# Design review: a minibinder for Brachionus replication protein A3

The target is replication protein A3 from Brachionus, the small subunit of the complex that coats single-stranded DNA. Its site is largely helical, a hydrophobic surface bordered by loops, strands and charged side chains. All structures and binding effects described here come from computation, and none has been measured.

Target sequence: MSESSAYIRVTGKMLDNYRGQNVCLIGKLNKLAGDQMSFEMTTPDEQQILVKLRAPTREMLSDIVEVYGSVDEKGNIVCMNYTTFEPSMYQNLDMDLYNETIRMAHQLPKHYIKA

Starting binder, 84 residues: MKIKNIKEKIKIVLSLILKGGNADYVNAIMKAVLELIKENPDSAEEIYESTMEILEELKEESEDEDFKEAVEDVMEELEELAAQ

This is the structural model for those sequences.
């Protein structure tokens, strides 16, 4: 049903703060590597993020992906899983509100989510 | 700062962020809604009503009992704050 690992939804600019941690973020696919083992995406806060895959991706990736993975030491994502979502939702998304909502959630007292 | 069309914008943002049905996201979103209300007192009632409407819709559509419980907890907390 659900995986035991918790994934923290973040923006691209937050990745340096989450090295070694499991994160979830969305982006628009820019470029798939020739060996199909990585791709670049642009986040709603306009960061270019390299996503490393565990296996070659399927031929037809959607333009809009949601990535679950861990942040490596260079700020890239080592992907555990990805999904796609409907382009109409992304087209109608207020990017500033999306980014601000996530930033606000992370700036509130972390005592609620303490391990 | 004033947020125009807040009801529509909040619905889209919350639906996207909570689409996975993860209870931790519900908790984080409640905290963000509280901050939005704090920063936008003139729109606070609309932010609250839009958030409650979306949370109810997501709860009704979910088959995940942990998610439903998290949503009910957040809705109760928001109601308590709105009563102040």
């Amino acid at each position: 049903m659900s995986e035991s690992s918790a994934y923290i939804r973040v923006t691209g600019k937050m990745l340096d703060n989450y090295r070694g941690q499991n994160v979830c973020l969305i982006g628009k696919l820019n470029k798939l590597a020739g060996d199909q083992m990585s791709f670049e995406m642009t986040t709603p806060d306009e960061q270019q993020i390299l996503v490393k895959l565990r296996a070659p991706t399927r031929e037809m990736l959607s333009d809009i992906v949601e990535v679950y993975g861990s942040v490596d030491e260079k700020g890239n994502i080592v992907c555990m899983n990805y999904t796609t979502f409907e382009p109409s939702m992304y087209q109608n998304l207020d990017m500033d509100l999306y980014n601000e909502t996530i930033r606000m959630a992370h700036q509130l007292p972390k005592h609620y989510i303490k391990a | 700062m004033k947020i125009k069309n807040i009801k529509e914008k909040i619905k889209i943002v919350l639906s996207l962020i909570l689409k996975g049905g993860n209870a931790d996201y519900v908790n984080a979103i409640m905290k963000a809604v509280l901050e939005l209300i704090k920063e936008n007192p003139d729109s606070a009632e609309e932010i609250y009503e839009s958030t409650m409407e979306i949370l109810e819709e997501l709860k009704e559509e979910s088959e995940d009992e942990d998610f439903k419980e998290a949503v009910e907890d957040v809705m109760e907390e928001l109601e308590e704050l709105a009563a102040q």

At the start, I12, V13, L16 and I17 on binder helix 1 cover a patch that includes target F85, M89, L93, L97, Y98 and T101. Binder K9 forms a salt bridge with target D94, and helix 2 reaches target R9, M104 and A105. Each candidate carries swaps in the binder and is compared with the parent, the best design so far.

## K to F at position 9, I to R at position 12

Predicted binding is reduced by these helix 1 swaps. In the parent, K9 pairs with target D94 and I12 rests against target N92 and L93. The candidate cannot be placed reliably. Losing the salt bridge or putting a charge beside a leucine could each be responsible.

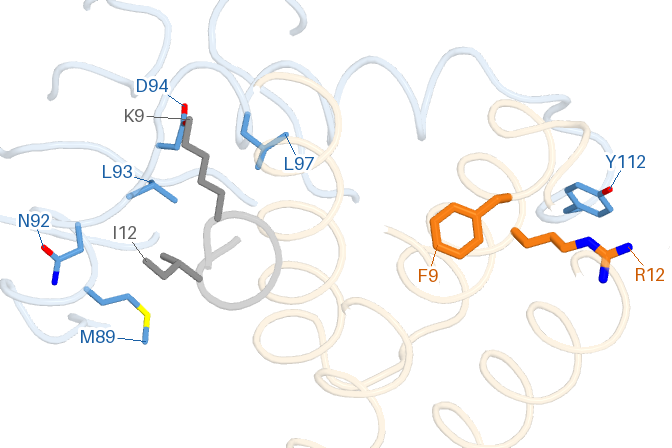
K to F at position 9 and I to R at position 12, overlaid on the parent's pose near target N92, L93 and D94, with old side chains gray, new ones orange and target residues blue. In every panel, a dashed line is a polar contact in that particular model; the discussion ignores those that don't recur across predictions.

## Y to D at position 25, E to D at position 46

This candidate greatly outperforms the parent in silico, and both swaps carry forward. On helix 2, Y25 lies against target R9 and hydrogen bonds to the backbone of target Y7, whereas D25 only grazes R9. Position 46, on helix 3, makes no lasting contact either way, and binder K19 gains contact with target F85. A small acid may suit the arginine's surroundings, though the contacts hardly explain so large a gain.

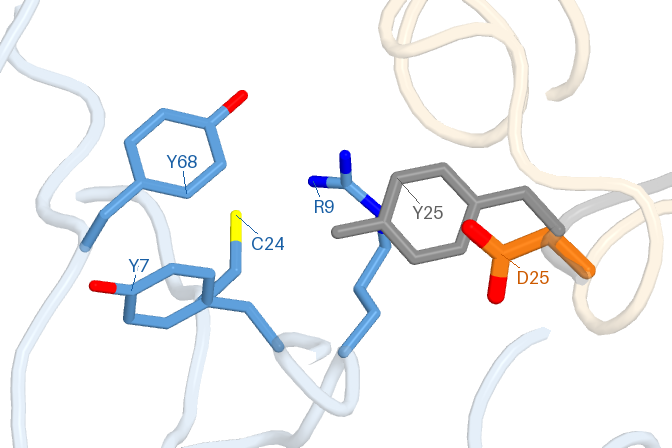
Y to D at position 25, with target Y7, R9, C24 and Y68.

## I to M at position 17

With this single swap, predicted binding is sharply reduced. I17, on helix 1, nestles among target R9, Y98, T101 and I102, with a backbone hydrogen bond to R9. The methionine version has no dependable placement, suggesting that this spot prefers a compact, branched side chain to a long, flexible one.

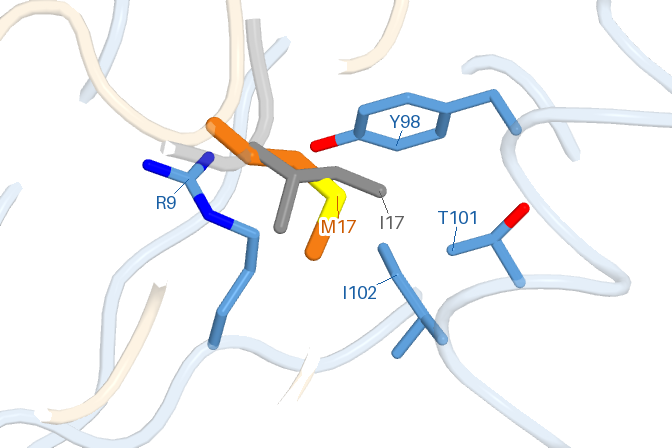
I to M at position 17, with target R9, Y98, T101 and I102.

## L to I at position 14

The candidate underperforms badly in silico, and its position on the target is uncertain. L14 has no persistent target contact, so the interface offers no explanation. Branching nearer the backbone might disturb helix 1 or the binder's core.

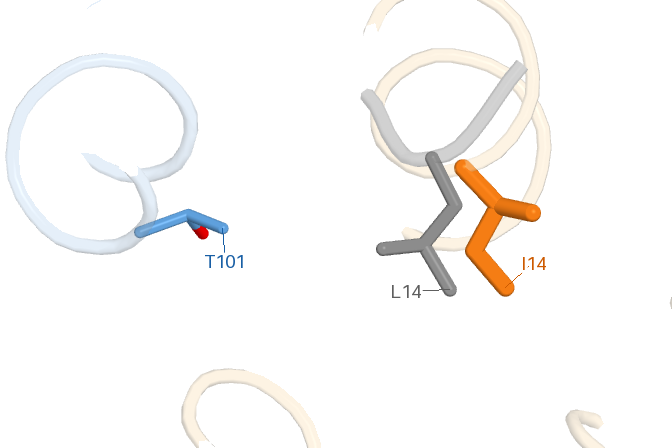
L to I at position 14, with target T101.

## K to Q at position 19, K to R at position 38

Predicted binding is greatly reduced, and no trustworthy pose emerges. The parent's K19, on helix 1, forms a salt bridge with target E66 and leans on F85, while its K38, on helix 2, has no regular partner. Neutral glutamine cannot keep that bridge, a plausible cause that is not tested alone.

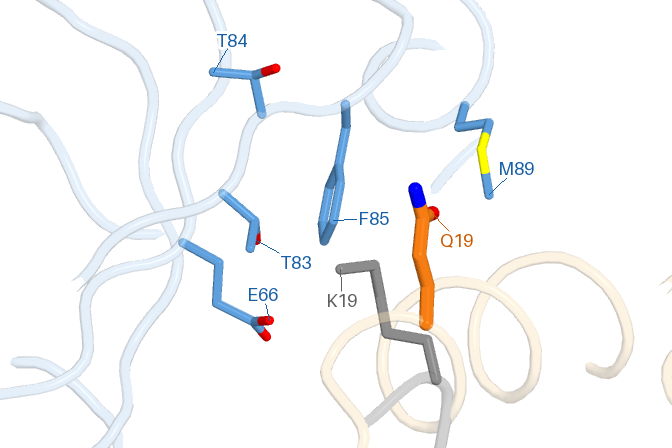
K to Q at position 19, with target E66, T83 and F85.

## K to F at position 9, K to R at position 19

In silico, this pair underperforms by a wide margin. The parent's lysines bridge to target D94 and E66. Arginine keeps its position's positive charge and phenylalanine does not, which casts suspicion on position 9, but the candidate's pose is too uncertain to confirm this.

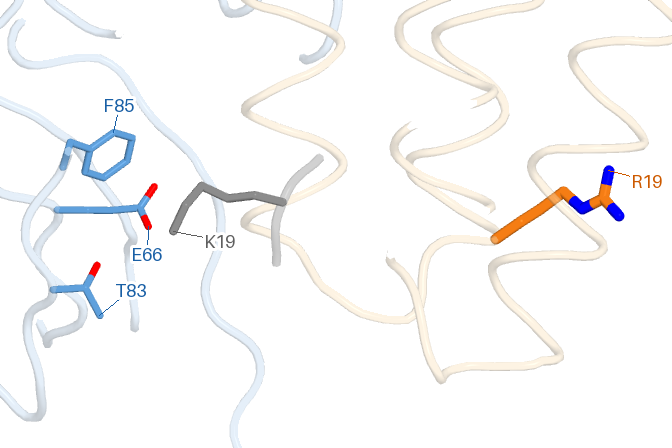
K to R at position 19, overlaid on the parent's pose near target E66, T83 and F85.

## I to L at position 10, N to I at position 22

Here predicted binding is reduced. Position 10, on helix 1, touches target L97 with either side chain, and loop position 22 has no stable target contact before or after. The contacts leave the loss unexplained.

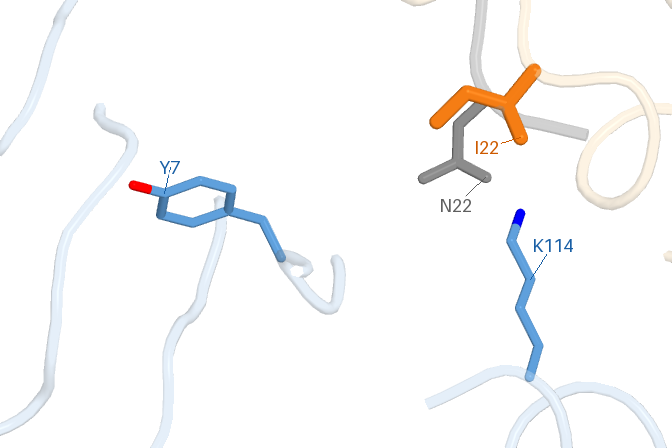
N to I at position 22, with target Y7 and K114.

## I to L at position 6, N to H at position 22

The result is a large reduction in predicted binding, with no reliable placement. I6, on helix 1, only brushes target L97, and N22 has no consistent partner. Both candidates that replace this asparagine lose ground, so it may help shape the binder's loop.

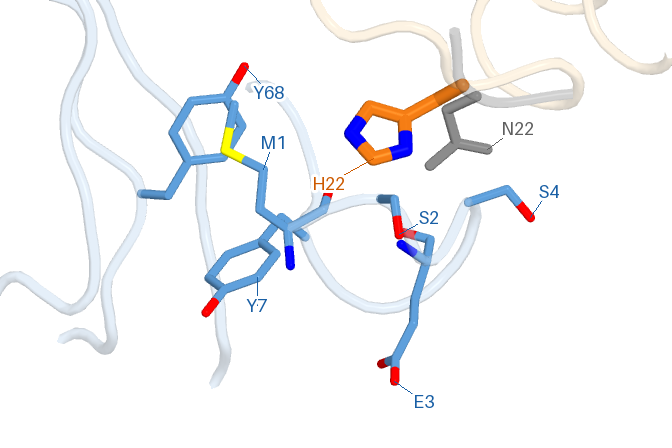
N to H at position 22, with target M1 through S4, Y7 and Y68.

## L to Y at position 16, K to H at position 31

This candidate underperforms in silico. L16, on helix 1, sits among target I26, F85, M89 and L93. Tyrosine also reaches target Y90 and Y98 and hydrogen bonds to the backbone of M89 and Y90. On helix 2, H31 trades faint contacts for closer ones with target L108 and Y112, while binder A32 loses target M104. The added contacts bring no benefit, perhaps because the bulky ring alters how the helices sit.

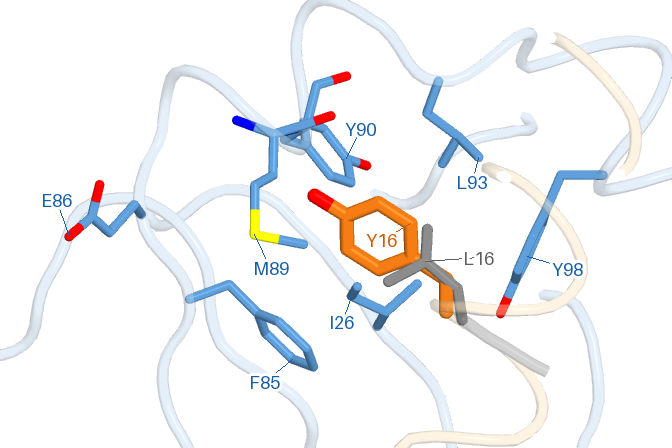
L to Y at position 16, with target F85, M89, Y90, L93 and Y98.

## K to L at position 9, I to F at position 29

Predicted binding is strongly reduced, and the complex is poorly defined. Leucine cannot replace the salt bridge from K9 to target D94. I29, on helix 2, scarcely reaches target T101, and a ring there might crowd the binder itself. Either swap could contribute.

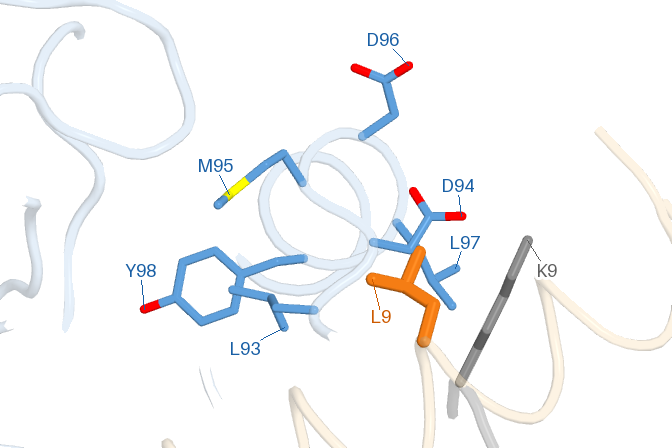
K to L at position 9, overlaid on the parent's pose near target L93, D94 and L97.

## L to V at position 16, I to M at position 37

Predicted binding is greatly improved, making this the new parent. V16 keeps target F85, M89 and L93 but no longer reaches I26. Position 37, on helix 2, has no sustained target contact in either form. A smaller residue at 16 may let helix 1 settle better, or methionine may help internally; their effects are not separated.

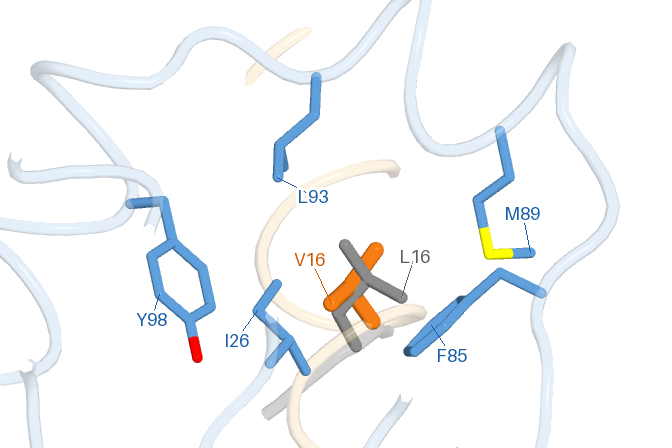
L to V at position 16, with target I26, F85, M89 and L93.

## E to I at position 35

Predicted binding is essentially unchanged, so the parent stays. On helix 2, E35 lies against target M104, and isoleucine extends that contact to Q107 and Y112. Extra hydrophobic coverage at this edge appears to earn little.

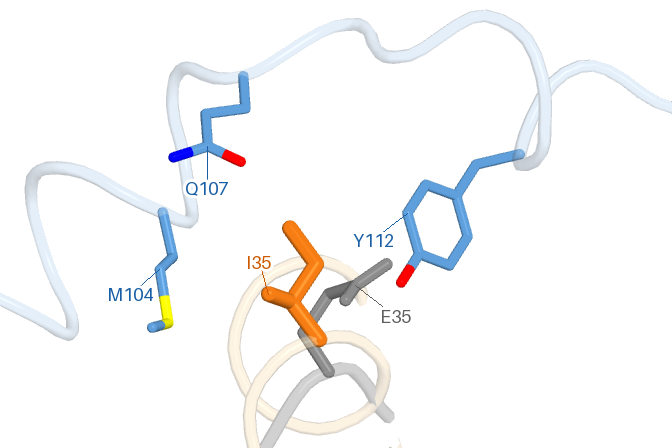
E to I at position 35, with target M104, Q107 and Y112.

## K to F at position 9, V to L at position 16

The pair heavily underperforms in silico and lacks a credible pose. It removes the charge facing target D94 and enlarges the side chain facing target F85, M89 and L93. Since earlier parents accommodate L16, the loss of K9 is the likelier reason for the uncertain placement.

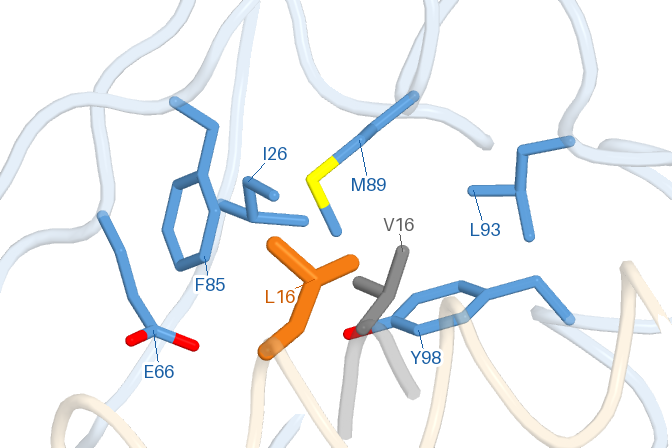
V to L at position 16, with target F85, M89, L93 and Y98.

## I to V at position 12, L to I at position 36

These swaps reduce predicted binding. V12 still meets target N92 and L93, and I36, on helix 2, still meets target M104. Binder K19 even gains a hydrogen bond to the backbone of target T84, and binder K31 reaches target L108 and Y112. Nothing in these contacts accounts for the decline.

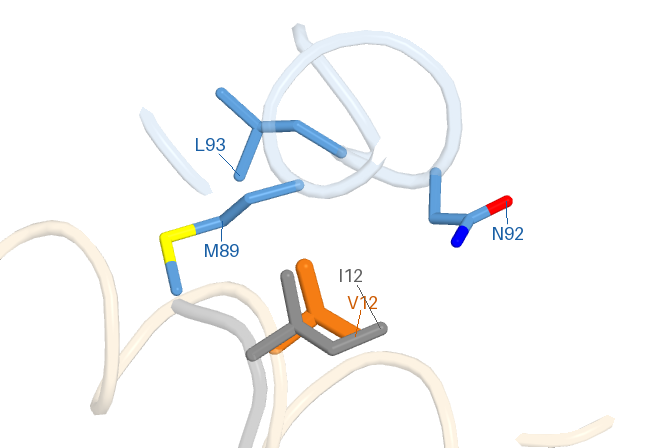
I to V at position 12, with target M89, N92 and L93.

## A to V at position 32, E to P at position 35

Predicted binding is steeply reduced by these helix 2 swaps. A32 fits against target T101, M104 and A105; valine loses M104, although P35 retains it. Binder K31 picks up target L108 and a hydrogen bond to the backbone of P109. Proline may distort the helix, and valine may be too bulky for so close an approach.

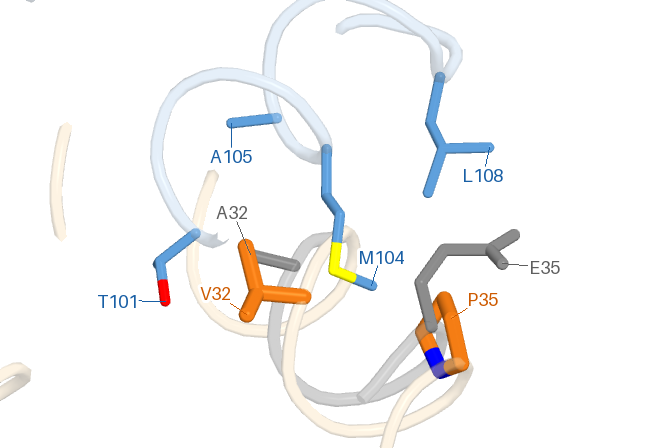
A to V at position 32 and E to P at position 35, with target T101, M104 and A105.

## D to E at position 24, D to S at position 25

Against the parent, this candidate underperforms in silico. D25 by now forms a salt bridge with target R9, which serine replaces with a hydrogen bond. Next door on helix 2, D24 skims target S4, S5 and A6, whereas E24 rests on target Y7. Binder K19 and K31 gain contacts, but binder I10 and A32 lose target L97 and M104, respectively. The missing charge pair is a reasonable suspect.

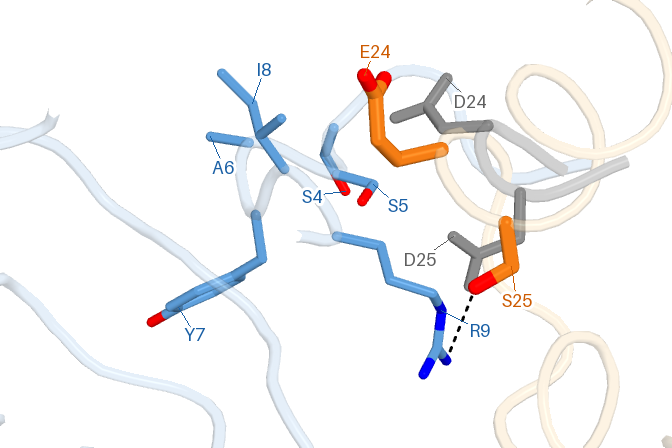
D to E at position 24 and D to S at position 25, with target S4 through R9.

## K to R at position 19

On its own, this swap improves predicted binding and is kept. In the current parent, K19 only rests against target F85. Arginine keeps that contact and adds a salt bridge to target E66, plus hydrogen bonds to T83 and the backbone of T84, while binder I17 loses target R9. Its broad guanidinium group probably spans these polar partners better. The earlier loss with R19 thus more likely reflects F9, although the parent also differs.

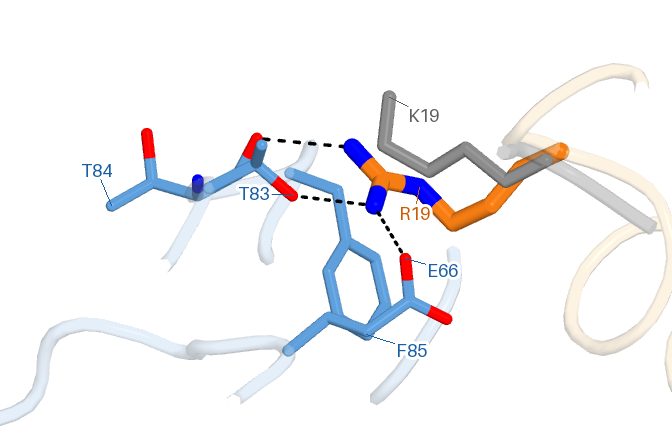
K to R at position 19, with target E66, T83, T84 and F85.

## I to M at position 10, R to A at position 19

Predicted binding is much reduced, and the pose shifts. M10 maintains contact with target L97, but A19 gives up arginine's salt bridge and hydrogen bonds and hardly reaches target F85, which binder V16 now contacts. Loss of that polar network is the most likely cause, though position 10 may contribute.

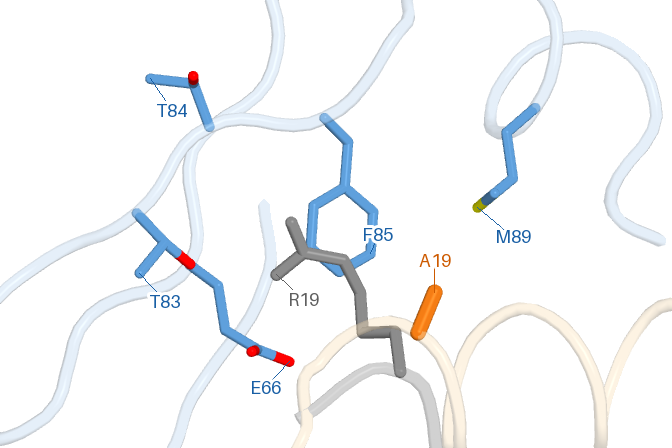
R to A at position 19, with target E66, T83, T84 and F85.

## The resulting design

The best design overall carries Y to D at position 25, E to D at position 46, L to V at position 16, I to M at position 37 and K to R at position 19. It far outperforms the start in silico, and its interface is predicted with confidence.

Final sequence: MKIKNIKEKIKIVLSVILRGGNADDVNAIMKAVLELMKENPDSAEDIYESTMEILEELKEESEDEDFKEAVEDVMEELEELAAQ

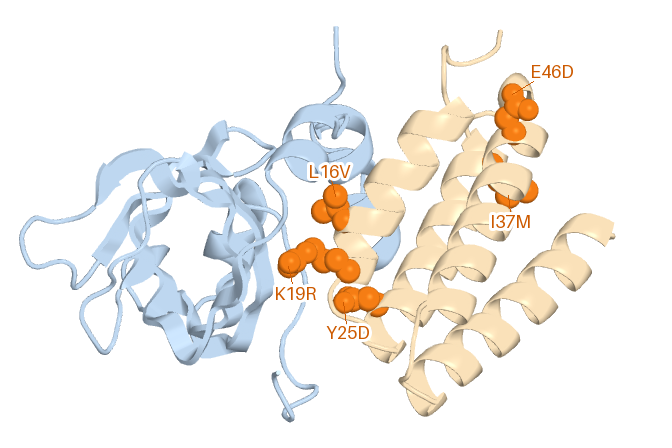
The whole final complex, with the target pale blue, the binder pale orange and side chains that differ from the start as orange spheres.

## What this target wants

The predictions favor compact, branched hydrophobic residues on binder helix 1, where I10, I12, V13, V16 and I17 cover the surface around target M89, L93, L97, Y98, T101 and I102. On helix 2, they favor small A32 against target T101, M104 and A105, with binder L36 alongside. Position 35 accepts glutamate or isoleucine.

Around that center, they favor complementary charges: binder K9 for target D94, binder D25 for target R9, and binder R19 for target E66 and the nearby strand. Of these, only R19 is supported by a swap made alone.

They argue against neutralizing those charges, methionine at 17 and isoleucine at 14. With less certainty, because the swaps are paired, they also disfavor tyrosine at 16, replacing N22, and valine at 32 with proline at 35. Added contacts alone are a poor guide to predicted binding at this site.